The target is the tape measure chaperone.

Target sequence: MAKFKIKVGEKRPDFPLPIDFNTPDGKEATIVLIMKHVSQSDLNEMINRDEMTNLEFIKEMASGWELEDEFNDENIKWVAANYPAFVIAIPQTYIAALAGHRAKN

Starting minibinder sequence: SEEDEIIIILFLIFLKIVARHVKDEESKEAIKDIIEEAIEKGMSLEEILELLEEVKEKADPDLSKYLEKMIKTLKKIIEEEKKD

All structures and binding effects described here come from computation, not from measurement.

## Candidate 1: Glu3Phe

Glu3Phe, near the start of the binder's first helix, gave a predicted gain. The glutamate had no stable contact with the target, whereas phenylalanine lay against target Leu98, Ala99 and Arg102. The ring probably helped by covering nonpolar surface that a charged side chain had left unused. This design became the template for the next edits.

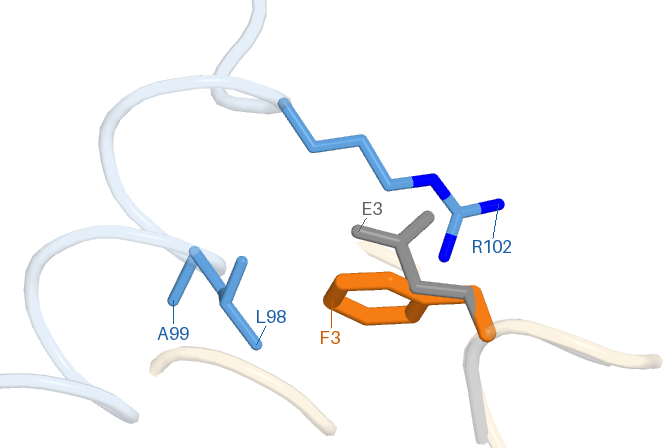
Glu3Phe beside target Leu98, Ala99 and Arg102, with the old side chain gray, the new one orange and target residues blue. Each close-up shows one of several predicted models, with close polar atoms joined by dashes; the text counts only contacts that most of the models share.

## Candidate 2: Phe11Ser + Phe14Tyr + Lys16Arg

With Phe11Ser + Phe14Tyr + Lys16Arg, all in helix 1, predicted binding improved. Ser11 only grazed target Ile95, where phenylalanine had rested. Tyr14 kept target Ile88 and Pro91 but let go of Gln92, while Arg16 retained the hydrogen bond to the target backbone at Ile47 and lost the one at Arg49.

Among other shifts, binder Ile7, Leu10 and Lys69 picked up target Ile95, Met61 and Gln92, respectively. That repacking may have outweighed the losses, though no single edit could be credited. All three entered the template.

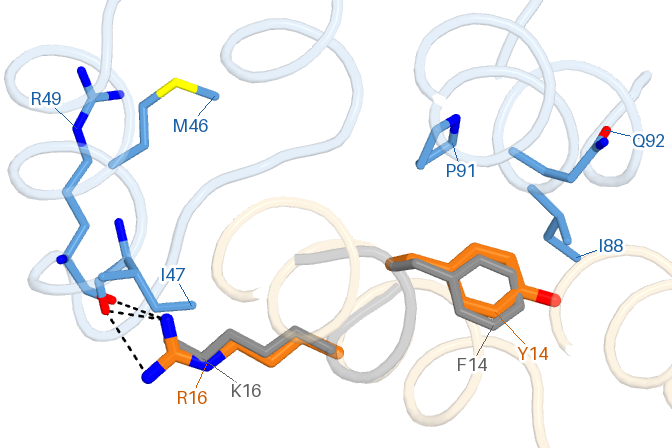
Phe14Tyr and Lys16Arg with target Ile47, Arg49, Ile88, Pro91 and Gln92.

## Candidate 3: Ile9Gln

Ile9Gln in helix 1 left predicted binding essentially unchanged. Glutamine met target Leu43 and Ile47 just as isoleucine had, suggesting that its methylene groups supplied enough nonpolar surface. The template kept Ile9.

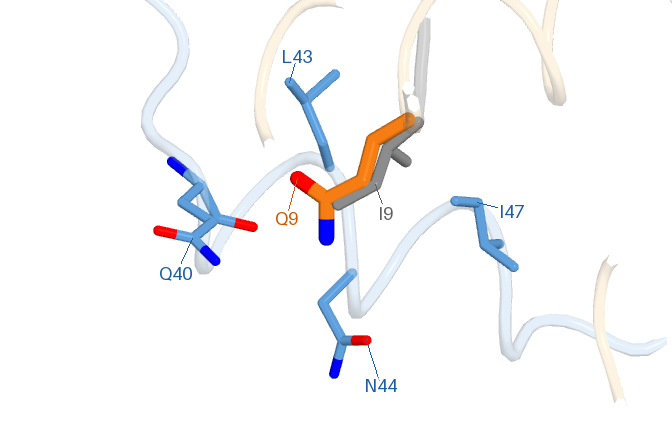
Ile9Gln near target Gln40, Leu43, Asn44 and Ile47.

## Candidate 4: Ile6Gln + Lys41Glu + Ser44Asn

Predicted affinity held steady with Ile6Gln + Lys41Glu + Ser44Asn. In helix 1, Gln6 stayed against target Leu43 but lost Gln40, and binder Leu10 parted from target Met61. Binder positions 41, in helix 2, and 44, in a loop, made no lasting target contact before or after, which may explain why even a charge reversal was tolerated. None of these edits was kept.

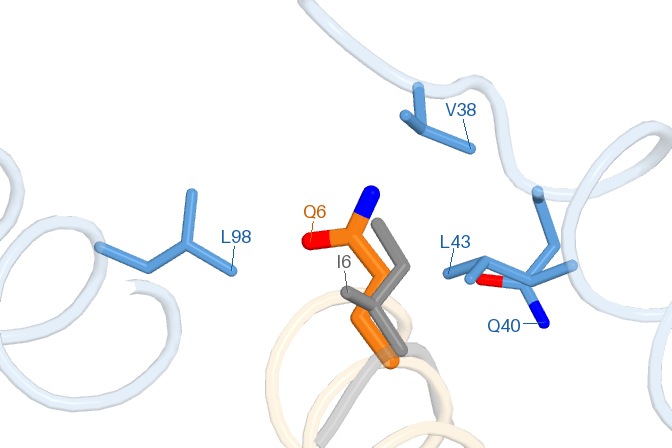
Ile6Gln among target Val38, Gln40, Leu43 and Leu98.

## Candidate 5: Ile6Gln

On its own, Ile6Gln was also predicted to be neutral. Again it kept target Leu43 and gave up Gln40, and this time binder Ile13 lost target Ile47. Position 6 apparently did not require a fully hydrophobic side chain, but the template stayed as it was.

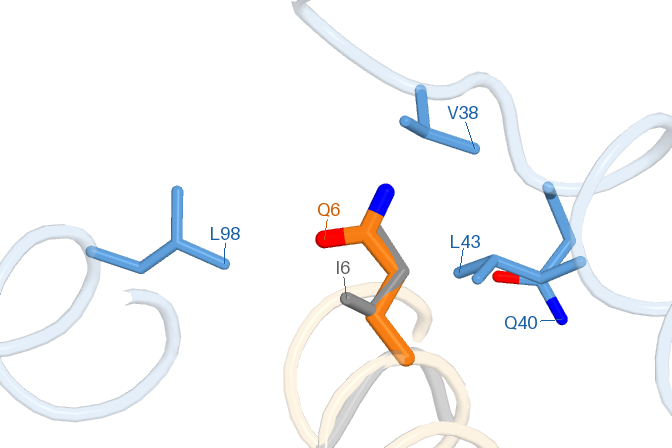
The single Ile6Gln edit with target Val38, Gln40, Leu43 and Leu98.

## Candidate 6: Leu10Thr + Leu63Ala + Met70Phe

Leu10Thr + Leu63Ala + Met70Phe produced a predicted loss and was dropped. Leu10 in helix 1 had nestled among target Leu43, Met61, Tyr94 and Ile95, while threonine reached only Pro91 and Ile95. In helix 4, Ala63 lost a faint touch with target Ile88, and Phe70 added target Pro91 to methionine's contacts with Gln92 and Ile95. Putting a short, polar threonine into a hydrophobic site was a plausible cause, although it was never tested alone.

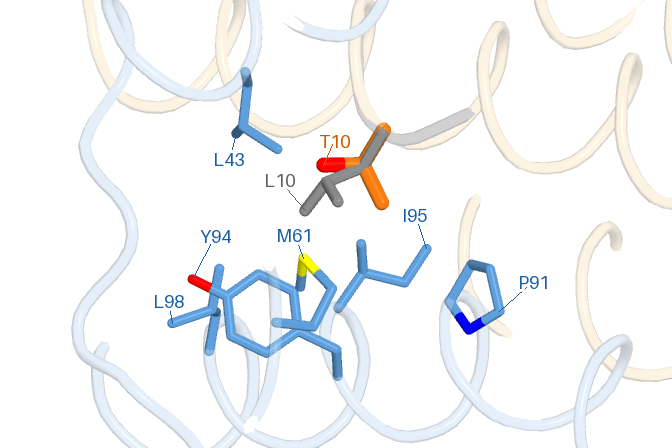
Leu10Thr with target Leu43, Met61, Pro91, Tyr94 and Ile95.

## Candidate 7: Tyr66Ile + Lys69Leu + Met70Pro

When Tyr66Ile + Lys69Leu + Met70Pro went into helix 4, predicted affinity fell. Tyr66 had covered target Ala85 and Ile88, but isoleucine merely brushed Ile88. Leu69 and Pro70 both remained against target Gln92, though position 70 lost target Ile95. Proline lacks the backbone NH needed for helical hydrogen bonding, so a weakened helix may have compounded the lost packing. The edits were discarded.

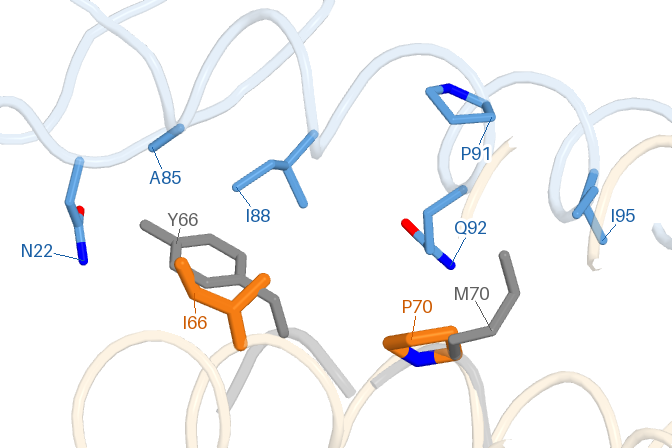
Tyr66Ile and Met70Pro near target Ala85, Ile88, Gln92 and Ile95.

## Candidate 8: Ile9Leu + Tyr14Trp + Arg20Tyr

Ile9Leu + Tyr14Trp + Arg20Tyr, along helix 1, made little difference to predicted binding. Leu9 kept target Leu43 and traded Ile47 for Asn44. Trp14 preserved the contacts with target Ile88 and Pro91 and added a hydrogen bond to the Ile88 backbone. Tyr20 lost arginine's hydrogen bonds to target Asn54 and the Met52 backbone. Either gains and losses cancelled or those bonds mattered little. The template was retained.

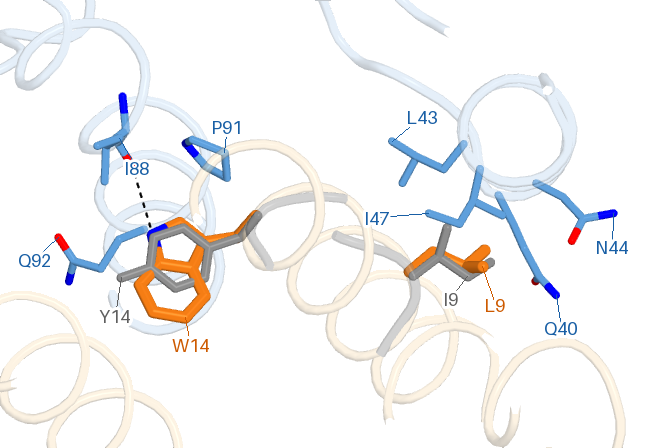
Ile9Leu and Tyr14Trp with target Leu43, Asn44, Ile47, Ile88 and Pro91.

## Candidate 9: Ile77Val

Ile77Val in helix 4 was expected neither to help nor to hurt, and was not adopted. Isoleucine had leaned on target Ala99, while the shorter valine only skimmed Ala99 and Ile95. Binder Thr73 gained contact with target Ile95, perhaps making up the difference.

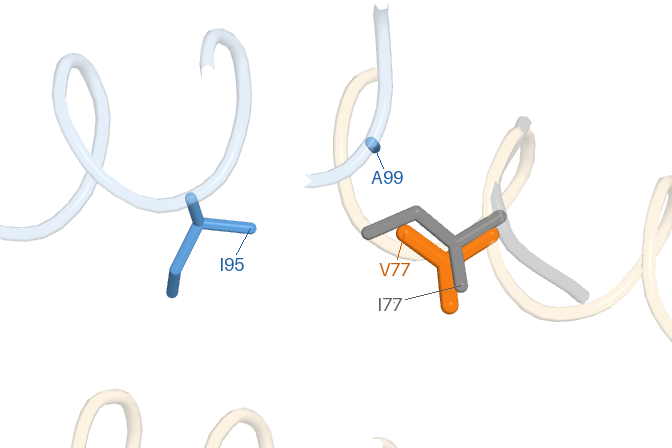
Ile77Val beside target Ile95 and Ala99.

## Candidate 10: Lys69Glu

Lys69Glu, also in helix 4, brought no clear predicted change. Both side chains lay along target Gln92, which is uncharged, so the sign of the charge probably mattered little. Lys69 remained in the template.

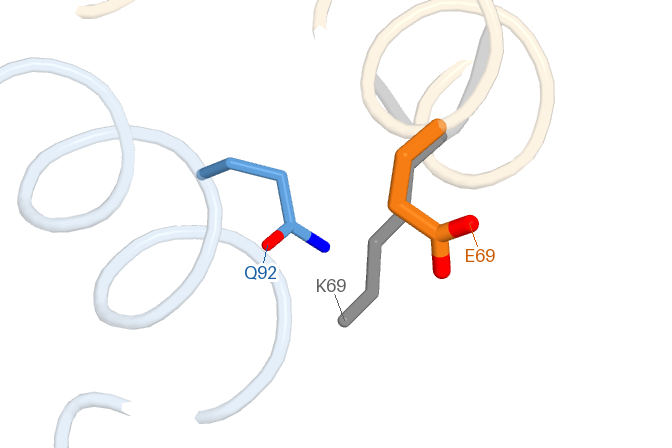
Lys69Glu next to target Gln92.

## Candidate 11: Ile7Val

After Ile7Val in helix 1, predicted affinity stayed level. Valine, similarly branched but one carbon smaller, still reached target Ile95, and binder Leu10 added target Pro91. The extra carbon seemed dispensable, but the edit was not carried forward.

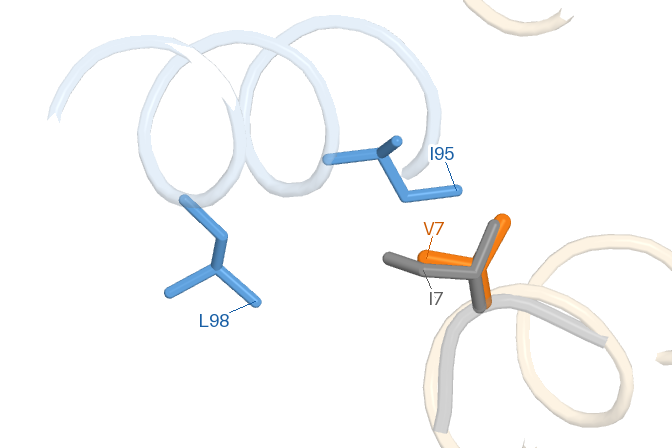
Ile7Val with target Ile95 and Leu98.

## Candidate 12: Ile17Leu

Ile17Leu roughly matched the template in predicted binding and did not replace it. This helix 1 position kept target Phe57 and Val87 while exchanging Ile88 for Pro91. The hydrophobic patch appeared to accept either isomer.

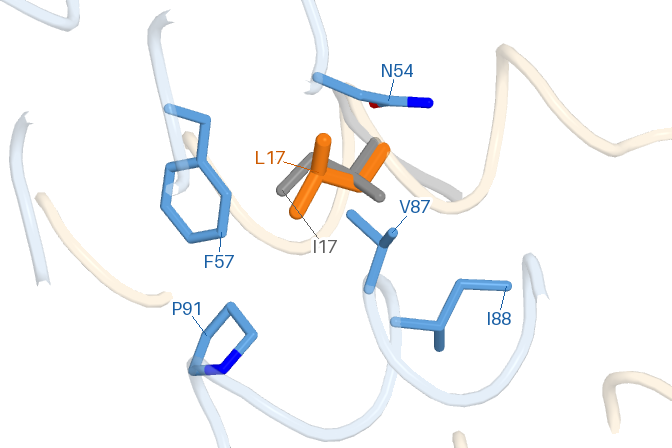
Ile17Leu among target Phe57, Val87, Ile88 and Pro91.

## Candidate 13: Ser44Asn

Ser44Asn alone had no appreciable predicted effect. Neither polar residue engaged the target from this binder loop, consistent with candidate 4. The template kept serine.

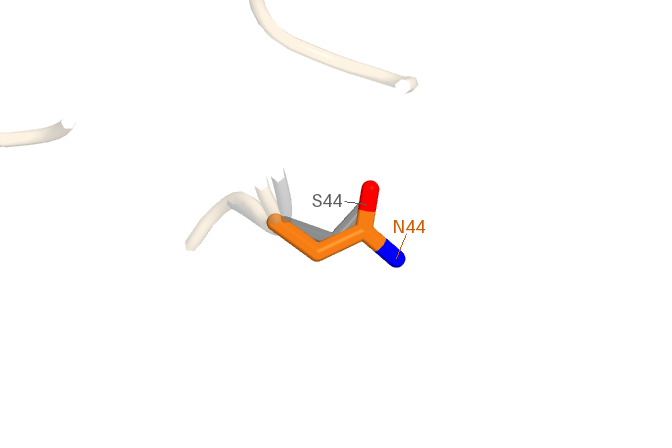
Ser44Asn, with no target residue close enough to draw.

## Candidate 14: Val18Gly

Val18Gly in helix 1 was predicted to diminish binding sharply and was rejected. Valine had made only glancing contact with target Ile88, and losing that hardly explained so large an effect. Glycine favors helices poorly and has no side chain to pack, so it may have destabilized the helix carrying most of the interface.

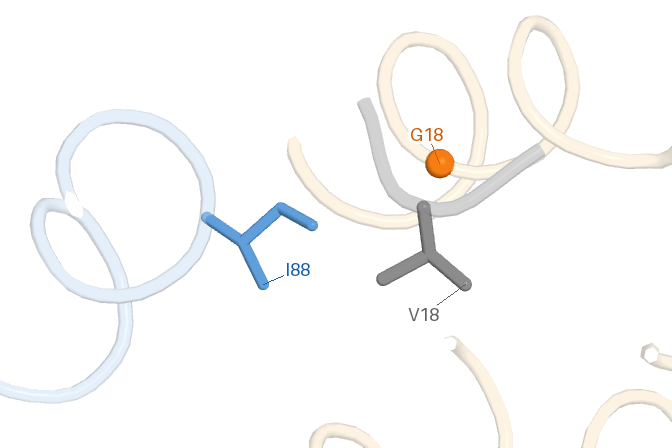
Val18Gly near target Ile88.

## Candidate 15: Ile9Tyr

With Ile9Tyr, predicted binding was about the same, so isoleucine stayed. Tyrosine kept target Leu43 and Ile47, extended to Gln40 and Asn44, and formed a hydrogen bond with Asn44. Binder Leu12 also gained target Ile47. The added contacts brought no evident benefit, possibly because stripping water from polar groups offset them.

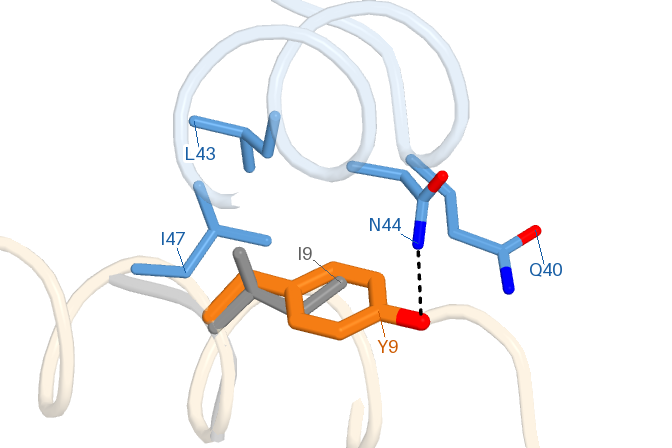
Ile9Tyr with target Gln40, Leu43, Asn44 and Ile47.

## Candidate 16: Ile9Ala + Tyr14Arg + Glu81His

Ile9Ala + Tyr14Arg + Glu81His led to a large predicted loss. Ala9 held target Leu43 but no longer reached Ile47. Arg14 hydrogen-bonded to target Gln92 and the Ile88 backbone, yet gave up the ring's packing against Ile88. In helix 4, His81 lost glutamate's salt bridge to target Arg102, and binder Phe3 lost that arginine too.

Placing a charge beside a hydrophobic patch and breaking the salt bridge could both have been costly, but the three edits' effects could not be separated. None was kept.

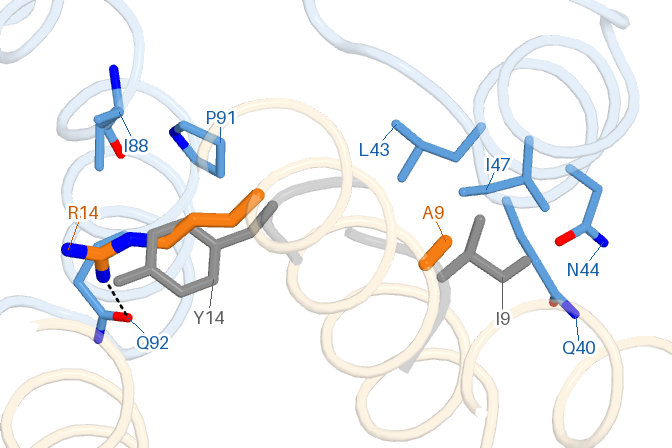
Tyr14Arg and Ile9Ala near target Leu43, Ile47, Ile88, Pro91 and Gln92.

## The final design and what the predictions favor

The best design was candidate 2, carrying Glu3Phe + Phe11Ser + Phe14Tyr + Lys16Arg. Its predicted binding was improved over the start, and its interface was modelled with confidence.

Final sequence: SEFDEIIIILSLIYLRIVARHVKDEESKEAIKDIIEEAIEKGMSLEEILELLEEVKEKADPDLSKYLEKMIKTLKKIIEEEKKD

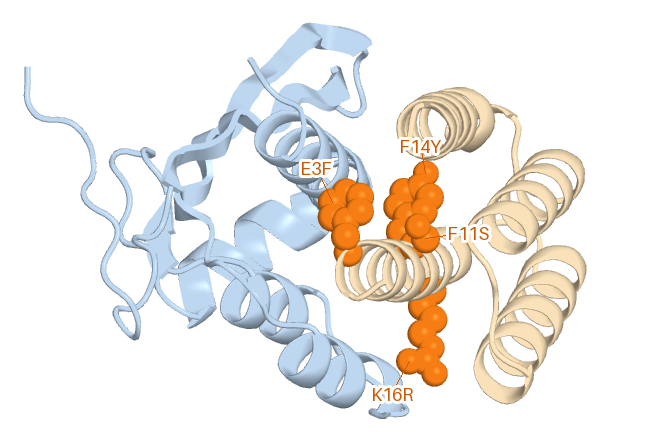
The final complex, with the target pale blue, the binder pale orange and side chains that differ from the start as orange spheres.

The predictions favored a largely hydrophobic face on binder helix 1. Phe3 covered target Leu98, Ala99 and Arg102, the only gain traced to one edit. Leu10, Ile13 and Ile17 supplied aliphatic bulk against target Leu43, Ile47, Phe57 and their neighbors, while an aromatic ring at binder position 14 suited target Ile88 and Pro91. Helix 4 added packing from Tyr66 and Met70 and a salt bridge from Glu81 to target Arg102. Binder Arg16 and Arg20 provided hydrogen bonds of uncertain individual value.

Binder positions 6, 7, 9, 17, 44, 69 and 77 tolerated the single substitutions tried, without benefit. The clearest thing to avoid was glycine at binder position 18. Less certainly, because they came in combinations, the predictions also disfavored a small polar residue at 10, arginine at 14, proline within helix 4, and removal of the ring at 66 or the acid at 81.